The target is a lysozyme inhibitor LprI family protein from Burkholderiaceae, or possibly one domain of it: MDLYKQCRDKTTTAQQRTCFPAAVQQSEIELAAAEQDTRADLEELEAVSQGSRALRPVQAFDEAARAFRAFREAERQRVLTSYGSGNGGGLAAAETVIRMNLERADALAEEASTR

The starting binder is an antibody Fv: VH: QVQLVQSGAEVKKPGSSVKVSCKASGGILIADAIGWVRQAPGQGLEWVGSVKPILEKLNYARKFQGRVTITADKSSNIAYMELTSLRFEDTAVYYCARYNVRRRRARRRGGRREPTVWGQGTTVTVSS VL: QSALTQPPSASGSPGQSVTISCTGTYNDIKEMDSVSWYQQHAGKVPKLMIFEVSNRASGVPDRFSGSKSGNTASLTVSGLQAEDEADYYCSSIDFKNHRLVFGGGTKLTVL

In silico complex, binder last:
């Protein structure tokens, strides 16, 4: 399904403007939920294993989360500016952020399923 | 609230194919799966397969692998299920459903899942 | 082998309580945290009664309740009425395979 097609099918400009940001925001909520669950798993790992705690998996996760956000913003800008002064850059950049968020959230959730 | 509207009833001959559509409206379907479930007359509910539309992740029940194709139309917010080489036992009501597939570790304030949403069903009759 | 096991039938007299069990056997659904219950009258489409173990769907009377213990979820129908005679299906989510899983159904008879 095409989430941006759903937004483009709204009949007013105001509805369209609120739909596209809402889709991005929802993808960020999905990412945050997956991150919170993964982080909690790692906190438990540190609580039950002193050897694991010494490796600092929660700190490593937080560093990876920050790096992901930095890369996501850089990629958003790369996509946005690749359209130059033409149409569609804002929509393409939003689609990129949504896909990156959902791919990351799925990857984190899949790790949880194997434990 | 997301609503799912399915295509109309179909009568098909053995050996042919059917393609059922499921149009989502009302909400934004970001992370959920769209799945297909069937019920033959007098029988229970049977999952056929699913797609996560944005990332196009597909899963099929082993029983249907090789005969079923689930797709999502990126331009129209419609998912499809196509079942080929139809047999008499494929006579059933076919439902689409939207459901969350993210495992939750712990409950969060405001973190309760929304219930599975179902389409109205599409009757497929395989008859000579 | 079914991933969710239900008894094939259950019965009770009007006014009594009946409990229908649903037991998960897969690692991916054993926790039973996502169990839903559906009611289906003969010739009708299934109706959602309970979701996420214990939450009643809109319009479902208080006499329907859900719970779980270990890998077994339960639907309890109290104050049994003739209209409760139906098939009842449990369902869970196999998160690894993105699959809706169903029990085989329980025919509830009101005596």
């Amino acid at each position: 399904m095409d989430l941006y097609k759903q937004c483009r099918d709204k009949t007013t400009t105001a509805q369209q403007r609120t739909c596209f940001p809402a889709a991005v925001q929802q993808s960020e909520i999905e990412l945050a939920a997956a991150e919170q669950d993964t982080r909690a798993d790692l906190e438990e790992l540190e609580a039950v294993s002193q050897g694991s705690r010494a490796l600092r998996p929660v700190q490593a996760f937080d560093e990876a989360a920050r790096a992901f956000r930095a890369f996501r913003e850089a990629e958003r800008q790369r996509v946005l500016t690749s359209y130059g002064s033409g149409n569609g850059g804002g929509l393409a950049a939003a689609e990129t952020v949504i896909r990156m968020n959902l791919e990351r959230a799925d990857a984190l959730a899949e790790e949880a399923s194997t434990r | 609230q997301v609503q799912l509207v399915q295509s109309g009833a179909e009568v098909k001959k053995p050996g042919s194919s059917v393609k059922v559509s499921c149009k989502a409206s009302g909400g934004i379907l970001i992370a959920d799966a769209i799945g297909w479930v069937r019920q033959a007359p007098g029988q229970g509910l049977e999952w056929v397969g699913s797609v996560k539309p944005i990332l196009e992740k597909l899963n099929y029940a082993r029983k249907f692998q090789g005969r079923v194709t689930i797709t999502a139309d990126k331009s129209s917010n419609i998912a499809y299920m196509e079942l080929t080489s139809l047999r008499f036992e494929d006579t059933a009501v076919y439902y689409c459903a939207r459901y969350n597939v993210r495992r939750r570790r712990a409950r969060r304030r405001g973190g309760r899942r929304e219930p599975t949403v179902w389409g109205q069903g599409t009757t497929v009759t395989v008859s000579s | 082998q079914s991933a969710l096991t239900q008894p094939p039938s259950a019965s009770g007299s009007p006014g009594q309580s009946v409990t229908i069990s649903c037991t998960g056997t897969y690692n991916d659904i054993k926790e039973m945290d996502s169990v839903s219950w559906y009611q289906q009258h003969a010739g009708k489409v299934p109706k959602l009664m309970i979701f996420e173990v214990s939450n009643r769907a809109s319009g479902v009377p208080d006499r329907f309740s859900g719970s779980k213990s270990g890998n077994t979820a339960s639907l309890t129908v109290s104050g049994l009425q003739a209209e409760d005679e139906a098939d009842y299906y449990c369902s869970s989510i196999d998160f690894k395979n993105h699959r809706l899983v169903f029990g085989g159904g329980t025919k509830l008879t009101v005596l």

Heavy and light chain residues carry the prefixes H: and L:, and residues without a prefix belong to the target. Numbering runs sequentially along each chain. Every structure and outcome here is a prediction, with no affinity measurement behind it.

The site is helical and rich in acidic side chains, and the starting design meets it with the heavy chain. In CDR-H1, H:Ile30 lies against Leu3, Ala23, Gln26, Ser27 and Leu102. In CDR-H2, H:Ile54 and H:Leu55 cover the area around Arg99 and Leu102, while H:Lys52 and H:Lys57 pair with Asp106. The arginines of CDR-H3 reach Glu30, Asp37, Asp41 and Glu44. Each variant is built on the current lead and compared with it.

## Variant 1: positions 57, 103 and 105

Together, H:K57F, H:R103L and H:R105N are predicted to be very harmful, and the starting design stays. There, H:Lys57 forms salt bridges with Asp106 and Glu110, and H:Arg103 only grazes Asp37. H:Arg105 lies along Asp37, Ala40 and Asp41, makes a backbone hydrogen bond with Asp37, and pairs with Asp41 and Glu44.

The variant cannot be placed reliably, so its contacts are unknown. Removing positive charge opposite an acidic surface is a plausible cause, though no single swap can be blamed.

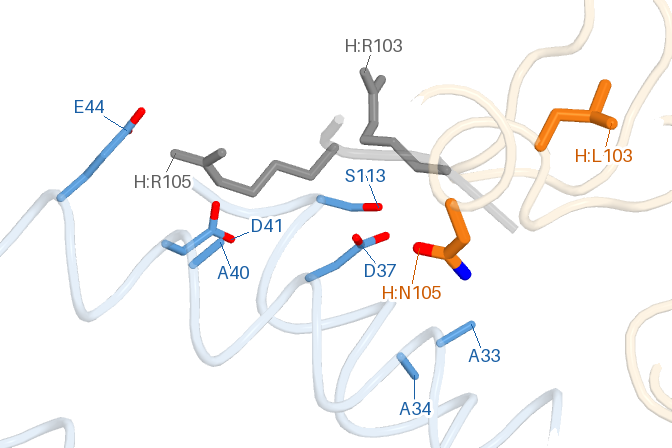
H:R105N and H:R103L are overlaid on the earlier pose near Asp37, Asp41 and Glu44, with old side chains gray, new ones orange and target residues blue. The close-ups each come from a single predicted structure, whose polar contacts are dashed; only those that persist from model to model count as bonds in the text.

## Variant 2: both chains

The variant with H:I30L, H:P115R and L:I29V ranks higher and becomes the current lead. H:Leu30 keeps the isoleucine's contacts with Gln26, Ser27 and Leu102 but no longer packs against Leu3 or Ala23. The other swapped positions have no steady contact before or after. Elsewhere, H:Arg102 gains Ala105 and H:Lys57 loses its bridge to Glu110.

Leucine branches farther from the backbone than isoleucine, which may ease the fit, but its effect is not separated from the other swaps.

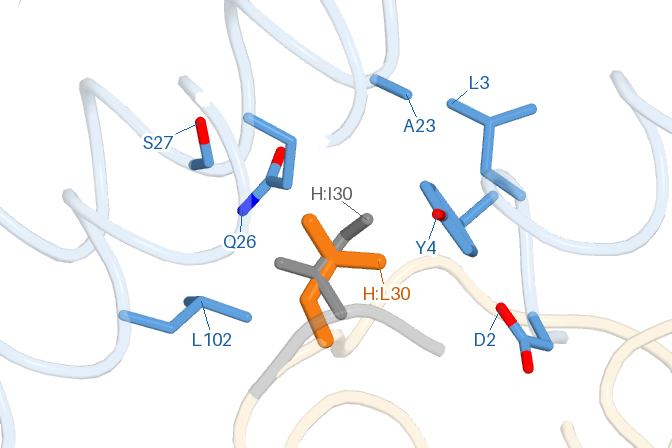
H:I30L is shown with Leu3, Ala23, Gln26, Ser27 and Leu102.

## Variant 3: positions 26 and 104

Combining H:G26F with H:R104S is predicted to impair binding, so neither is kept. H:Gly26 has a backbone-to-backbone hydrogen bond with Met1, whereas phenylalanine finds no lasting contact. H:Arg104 pairs with Glu30, whereas the short, neutral serine just brushes Asp37. H:Arg108 also stops packing against Gln26. The cost could come from losing glycine's backbone freedom, arginine's charge or both.

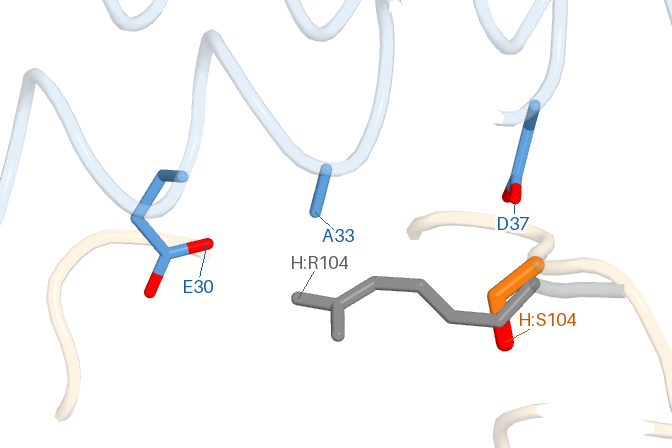
H:R104S is shown beside Glu30, Ala33 and Asp37.

## Variant 4: positions 30 and 31

H:L30V and H:A31R together are expected to reduce affinity, and the current lead stands. The binder shifts on the target. H:Val30 trades leucine's contacts with Gln26, Ser27 and Leu102 for packing and a backbone hydrogen bond at Glu30. H:Ala31 had skimmed Glu30, yet arginine there finds no steady partner.

New contacts appear, including a bridge from H:Lys52 to Glu110, but H:Ile54 lets go of Arg99 and Leu102, and H:Leu55 leaves Arg99. These CDR-H2 losses may outweigh the gains.

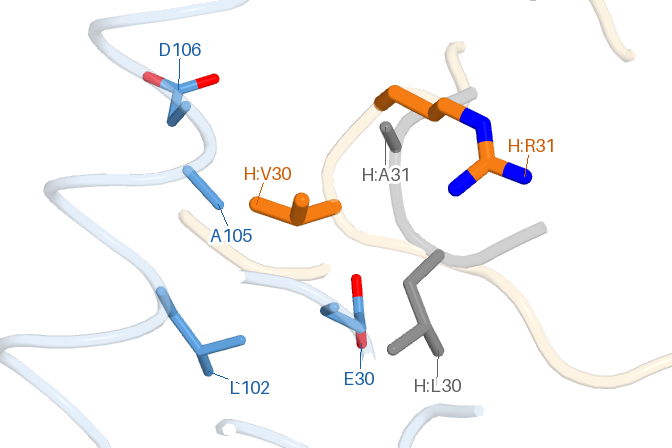
H:L30V and H:A31R are shown near Glu30, Leu102 and Asp106, with the old binder laid onto the new pose.

## Variant 5: position 55

On its own, H:L55Y ranks far lower and is dropped. Leucine nestles against Arg99, Leu102 and Glu103, while the tyrosine variant has no dependable pose. Long charged side chains have hydrocarbon stems that can cradle a leucine, and a larger, rigid ring probably does not fit the same space.

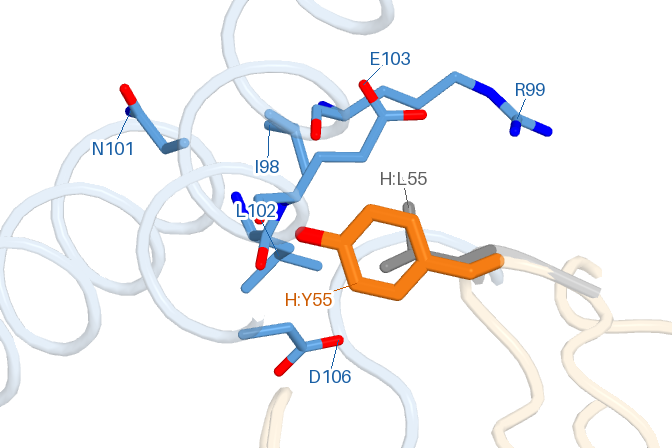
H:L55Y is overlaid on the earlier pose among Arg99, Leu102 and Glu103.

## Variant 6: positions 31, 54 and 105

The swaps H:A31L, H:I54L and H:R105K are predicted to impair binding severely, and none is retained. In the current lead, H:Ala31 is at the edge of Glu30, and H:Ile54 touches Tyr4 and Leu102 and has a backbone hydrogen bond with Arg99. H:Arg105 spans the stretch from Asp37 to Glu44.

No trustworthy pose emerges for comparison. Lysine keeps the charge but lacks arginine's broad hydrogen-bonding group, and leucine keeps isoleucine's size but changes its shape. Either difference, or the added bulk at position 31, could matter.

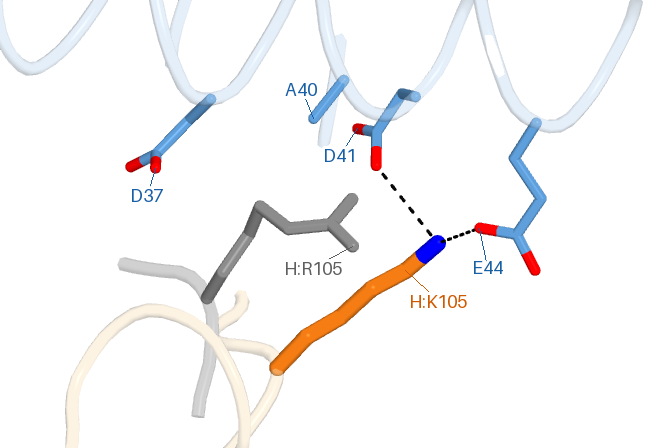
H:R105K is shown with Asp37, Ala40, Asp41 and Glu44.

## Variant 7: positions 31 and 52

H:A31I with H:K52R is expected to enhance affinity, and both pass into the current lead. Where alanine hardly reached Glu30, H:Ile31 rests on Ala23, Gln26, Ser27 and Glu30. H:Arg52 preserves the salt bridge to Asp106. H:Ile54 gains Glu95 and Ile98, while H:Leu30 gives up its packing on Gln26, Ser27 and Leu102.

Position 31 thus appears to take over much of the job of position 30. The new packing, arginine's longer reach or both may explain the gain, which comes even though H:Asp32 now sits near the like-charged Glu30.

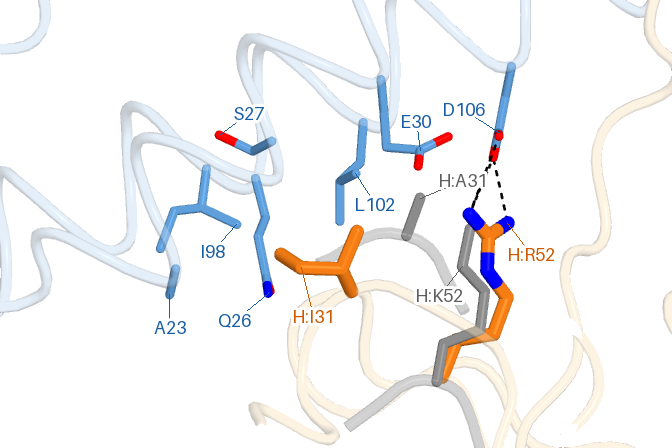
H:A31I and H:K52R are shown with Gln26, Ser27, Glu30 and Asp106, with the old binder laid onto the new pose.

## Variant 8: position 54

The single swap H:I54D is predicted to be strongly harmful and is discarded. Isoleucine lies against Glu95, Ile98 and Arg99, with a backbone hydrogen bond to Arg99. With aspartate, the binder's placement becomes uncertain. The likely reason is that it removes nonpolar packing and brings a negative charge close to Glu95.

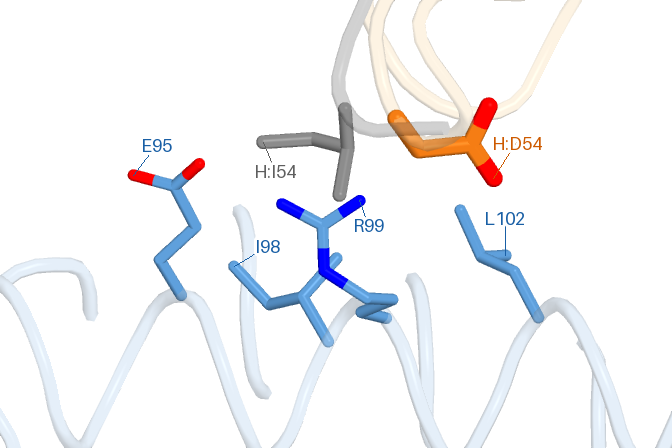
H:I54D is overlaid on the earlier pose beside Glu95, Ile98, Arg99 and Leu102.

## Variant 9: position 108

H:R108K is predicted to be harmless but no help, so the current lead keeps arginine. Lysine retains the hydrogen bond to Gln36 and packs against that residue, but loses the salt bridge to Asp37. H:Ile54 also picks up Leu102. This particular bridge seems dispensable, or at least easily offset.

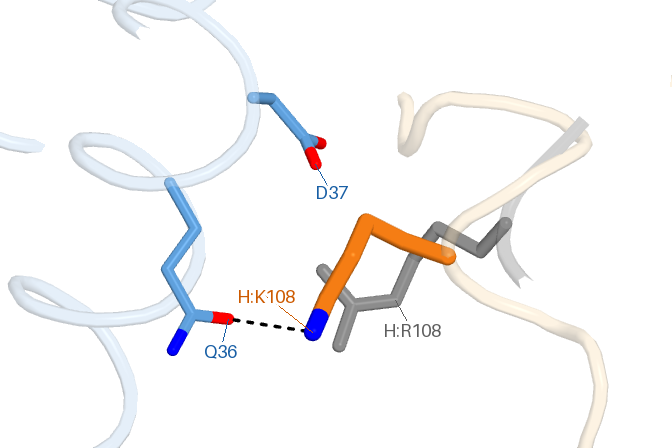
H:R108K is shown next to Gln36 and Asp37.

## Variant 10: positions 57 and 102

With H:K57R and H:R102S, the design ranks far lower and is set aside. H:Lys57 has only a glancing contact with Asp106. H:Arg102, by contrast, bridges Glu30 and Asp106 and lies across Ala105, Asp106 and Ala109. The variant gives no reliable pose. Serine can supply neither arginine's charge nor its reach, which makes it the likelier cause, although the pair does not isolate it.

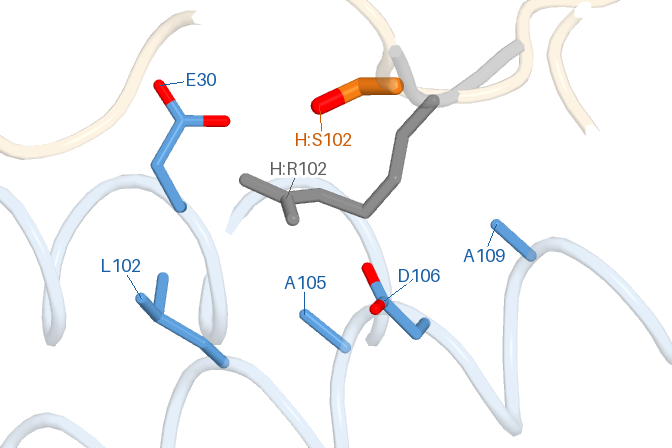
H:R102S is overlaid on the earlier pose near Glu30, Ala105, Asp106 and Ala109.

## Variant 11: positions 102 and 103

Pairing H:R102Y with H:R103T is expected to reduce affinity, and the current lead is unchanged. Tyrosine packs against Glu30, Leu102, Ala105 and Asp106 but cannot replace arginine's salt bridges. H:Thr103 settles on Ala33, where arginine had only brushed Asp37, Ala109 and Ser113.

The pose moves, and H:Ile54 exchanges Glu95, Ile98 and Arg99 for Leu102. The fresh contacts apparently fail to make up for the lost charge pairing and packing.

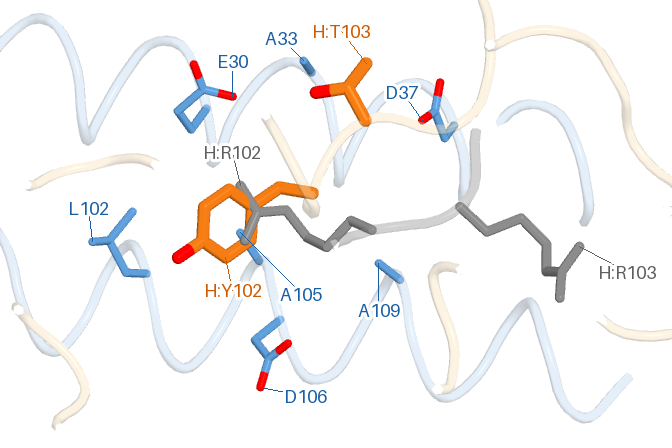
H:R102Y and H:R103T are shown with Glu30, Ala33, Asp37 and Asp106.

## Variant 12: position 30

H:L30Y ranks about level with the current lead and is not adopted. Leucine by now only skims Ala23 and Leu102, and tyrosine only skims Ala23. Nearby, H:Ile54 gains Leu102 and loses Glu95. With so little packing at stake, position 30 seems to have room for a ring.

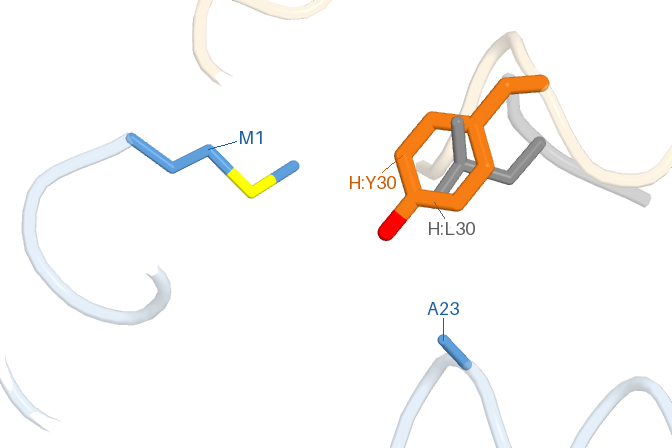
H:L30Y is shown near Met1 and Ala23.

## Variant 13: position 102

Taken alone, H:R102Y is predicted to impair binding greatly, so arginine stays. The ring contacts Glu30, Leu102 and Ala105, but the salt bridges to Glu30 and Asp106 vanish. H:Arg105 also loses Ala40, and H:Arg107 its bridge to Glu44.

Every variant lacking H:Arg102 has ranked lower, which suggests that this spot between acidic residues needs a positive charge. The smaller loss in variant 11 hints that H:R103T partly cushions the tyrosine swap.

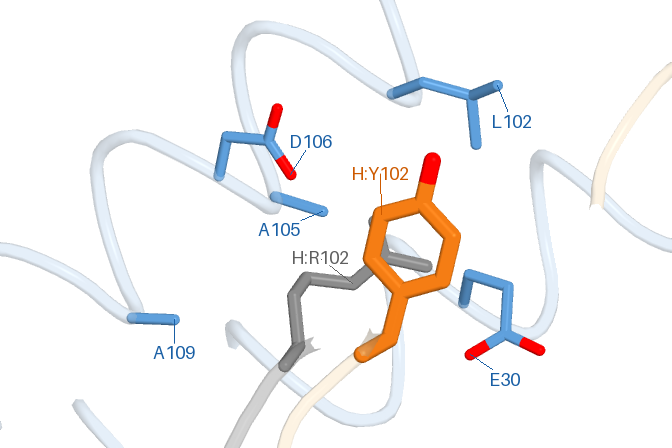
H:R102Y is shown among Glu30, Leu102, Ala105, Asp106 and Ala109.

## Variant 14: position 28

H:I28T is predicted to improve binding and joins the current lead. Isoleucine rests on Ala22, whereas threonine rests on Ala23. Meanwhile, H:Arg107 loses its bridge to Glu44 and H:Arg108 its bridge to Asp37. A smaller, more polar side chain may suit this spot, but the contacts do not clearly explain the gain.

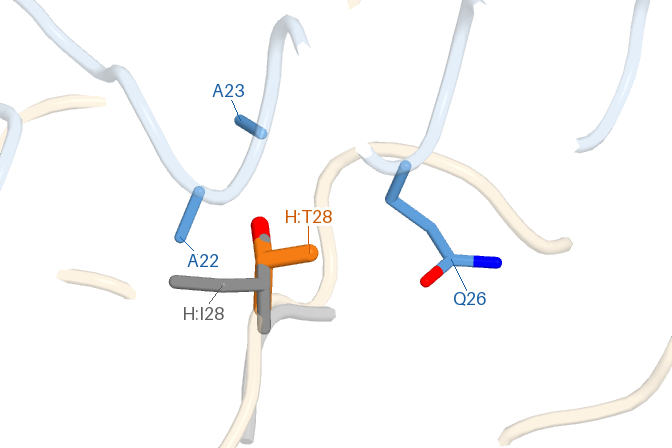
H:I28T is shown beside Ala22, Ala23 and Gln26.

## Variant 15: positions 30 and 55

H:L30I plus H:L55I is expected to reduce affinity sharply, and both leucines remain. H:Ile30 packs against Tyr4, in place of leucine's faint contacts with Ala23 and Leu102. H:Ile55 holds on to Glu103 but loses Arg99 and Leu102. The binder shifts, H:Arg105 leaves Ala40, and a bridge that H:Arg115 now makes with Glu30 breaks.

Both swaps preserve size and hydrophobicity, so branching next to the backbone is the probable trouble, at one position or both.

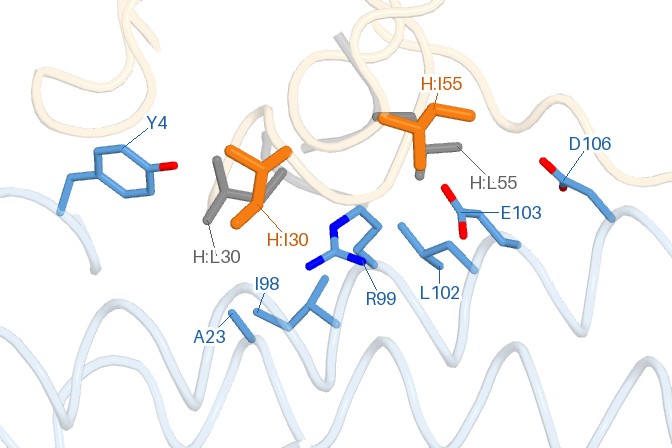
H:L55I and H:L30I are shown with Tyr4, Ala23, Arg99, Leu102 and Glu103.

## Variant 16: positions 30 and 52

Restoring two starting residues through H:L30I and H:R52K ranks far lower, so the current lead holds. H:Ile30 again meets Tyr4, and lysine pairs with Asp106 just as arginine does. These modest contact changes do not account for so large a drop. H:L30I is shared with variant 15, which casts suspicion on it, but the lysine may contribute too.

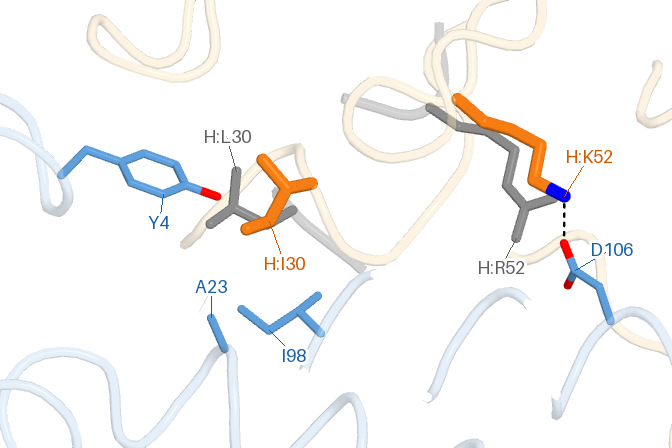
H:L30I and H:R52K are shown with Tyr4, Ala23, Ile98 and Asp106.

## Variant 17: position 29

H:L29I is predicted to leave binding about the same and is not carried forward. Neither side chain has a steady target contact, which probably explains the tolerance. H:Glu56 is no longer close to the like-charged Glu95, but this brings no evident benefit.

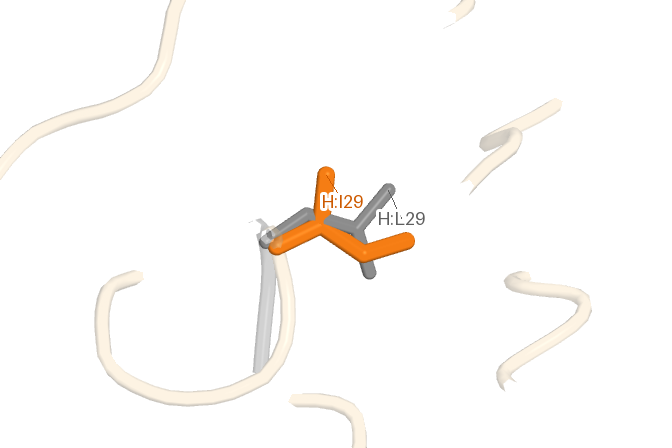
H:L29I is shown with no target residue near enough to draw.

## The final design and what the target favors

The best design is variant 14, which ranks far higher than the start and has a confidently predicted interface. It carries H:I28T, H:I30L, H:A31I, H:K52R, H:P115R and L:I29V.

Its sequence is: VH: QVQLVQSGAEVKKPGSSVKVSCKASGGTLLIDAIGWVRQAPGQGLEWVGSVRPILEKLNYARKFQGRVTITADKSSNIAYMELTSLRFEDTAVYYCARYNVRRRRARRRGGRRERTVWGQGTTVTVSS VL: QSALTQPPSASGSPGQSVTISCTGTYNDVKEMDSVSWYQQHAGKVPKLMIFEVSNRASGVPDRFSGSKSGNTASLTVSGLQAEDEADYYCSSIDFKNHRLVFGGGTKLTVL

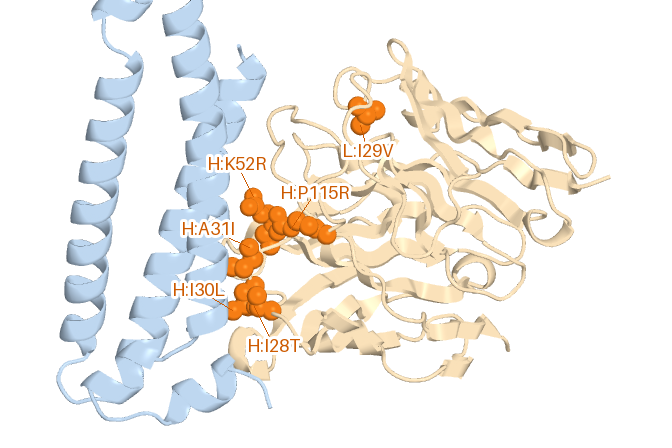
The whole final complex is shown with the target pale blue, the binder pale orange and the side chains that differ from the start as orange spheres.

The predictions favor long, positively charged side chains opposite the target's acidic helices. The clearest case is H:Arg102, between Glu30 and Asp106. H:Arg105 pairs with Asp41 and Glu44, H:Arg104 with Asp37, H:Arg52 with Asp106 and H:Arg115 with Glu30, though these positions were only changed alongside others. Position 108 accepts lysine as well.

They also favor aliphatic side chains of particular shapes: H:Ile31 against Gln26, Ser27 and Glu30, H:Ile54 against Glu95, Ile98 and Arg99, and H:Leu55 against Arg99, Leu102 and Glu103. In CDR-H1, threonine is preferred to isoleucine at position 28, and position 30 takes leucine or tyrosine.

The heavy chain changes they disfavor are a neutral residue at 102, aspartate at 54 and tyrosine at 55. Less certainly, they argue against isoleucine or valine at 30 and against replacing the arginines at 104 and 105. Even swaps that preserve charge or size can carry a large predicted cost at this interface.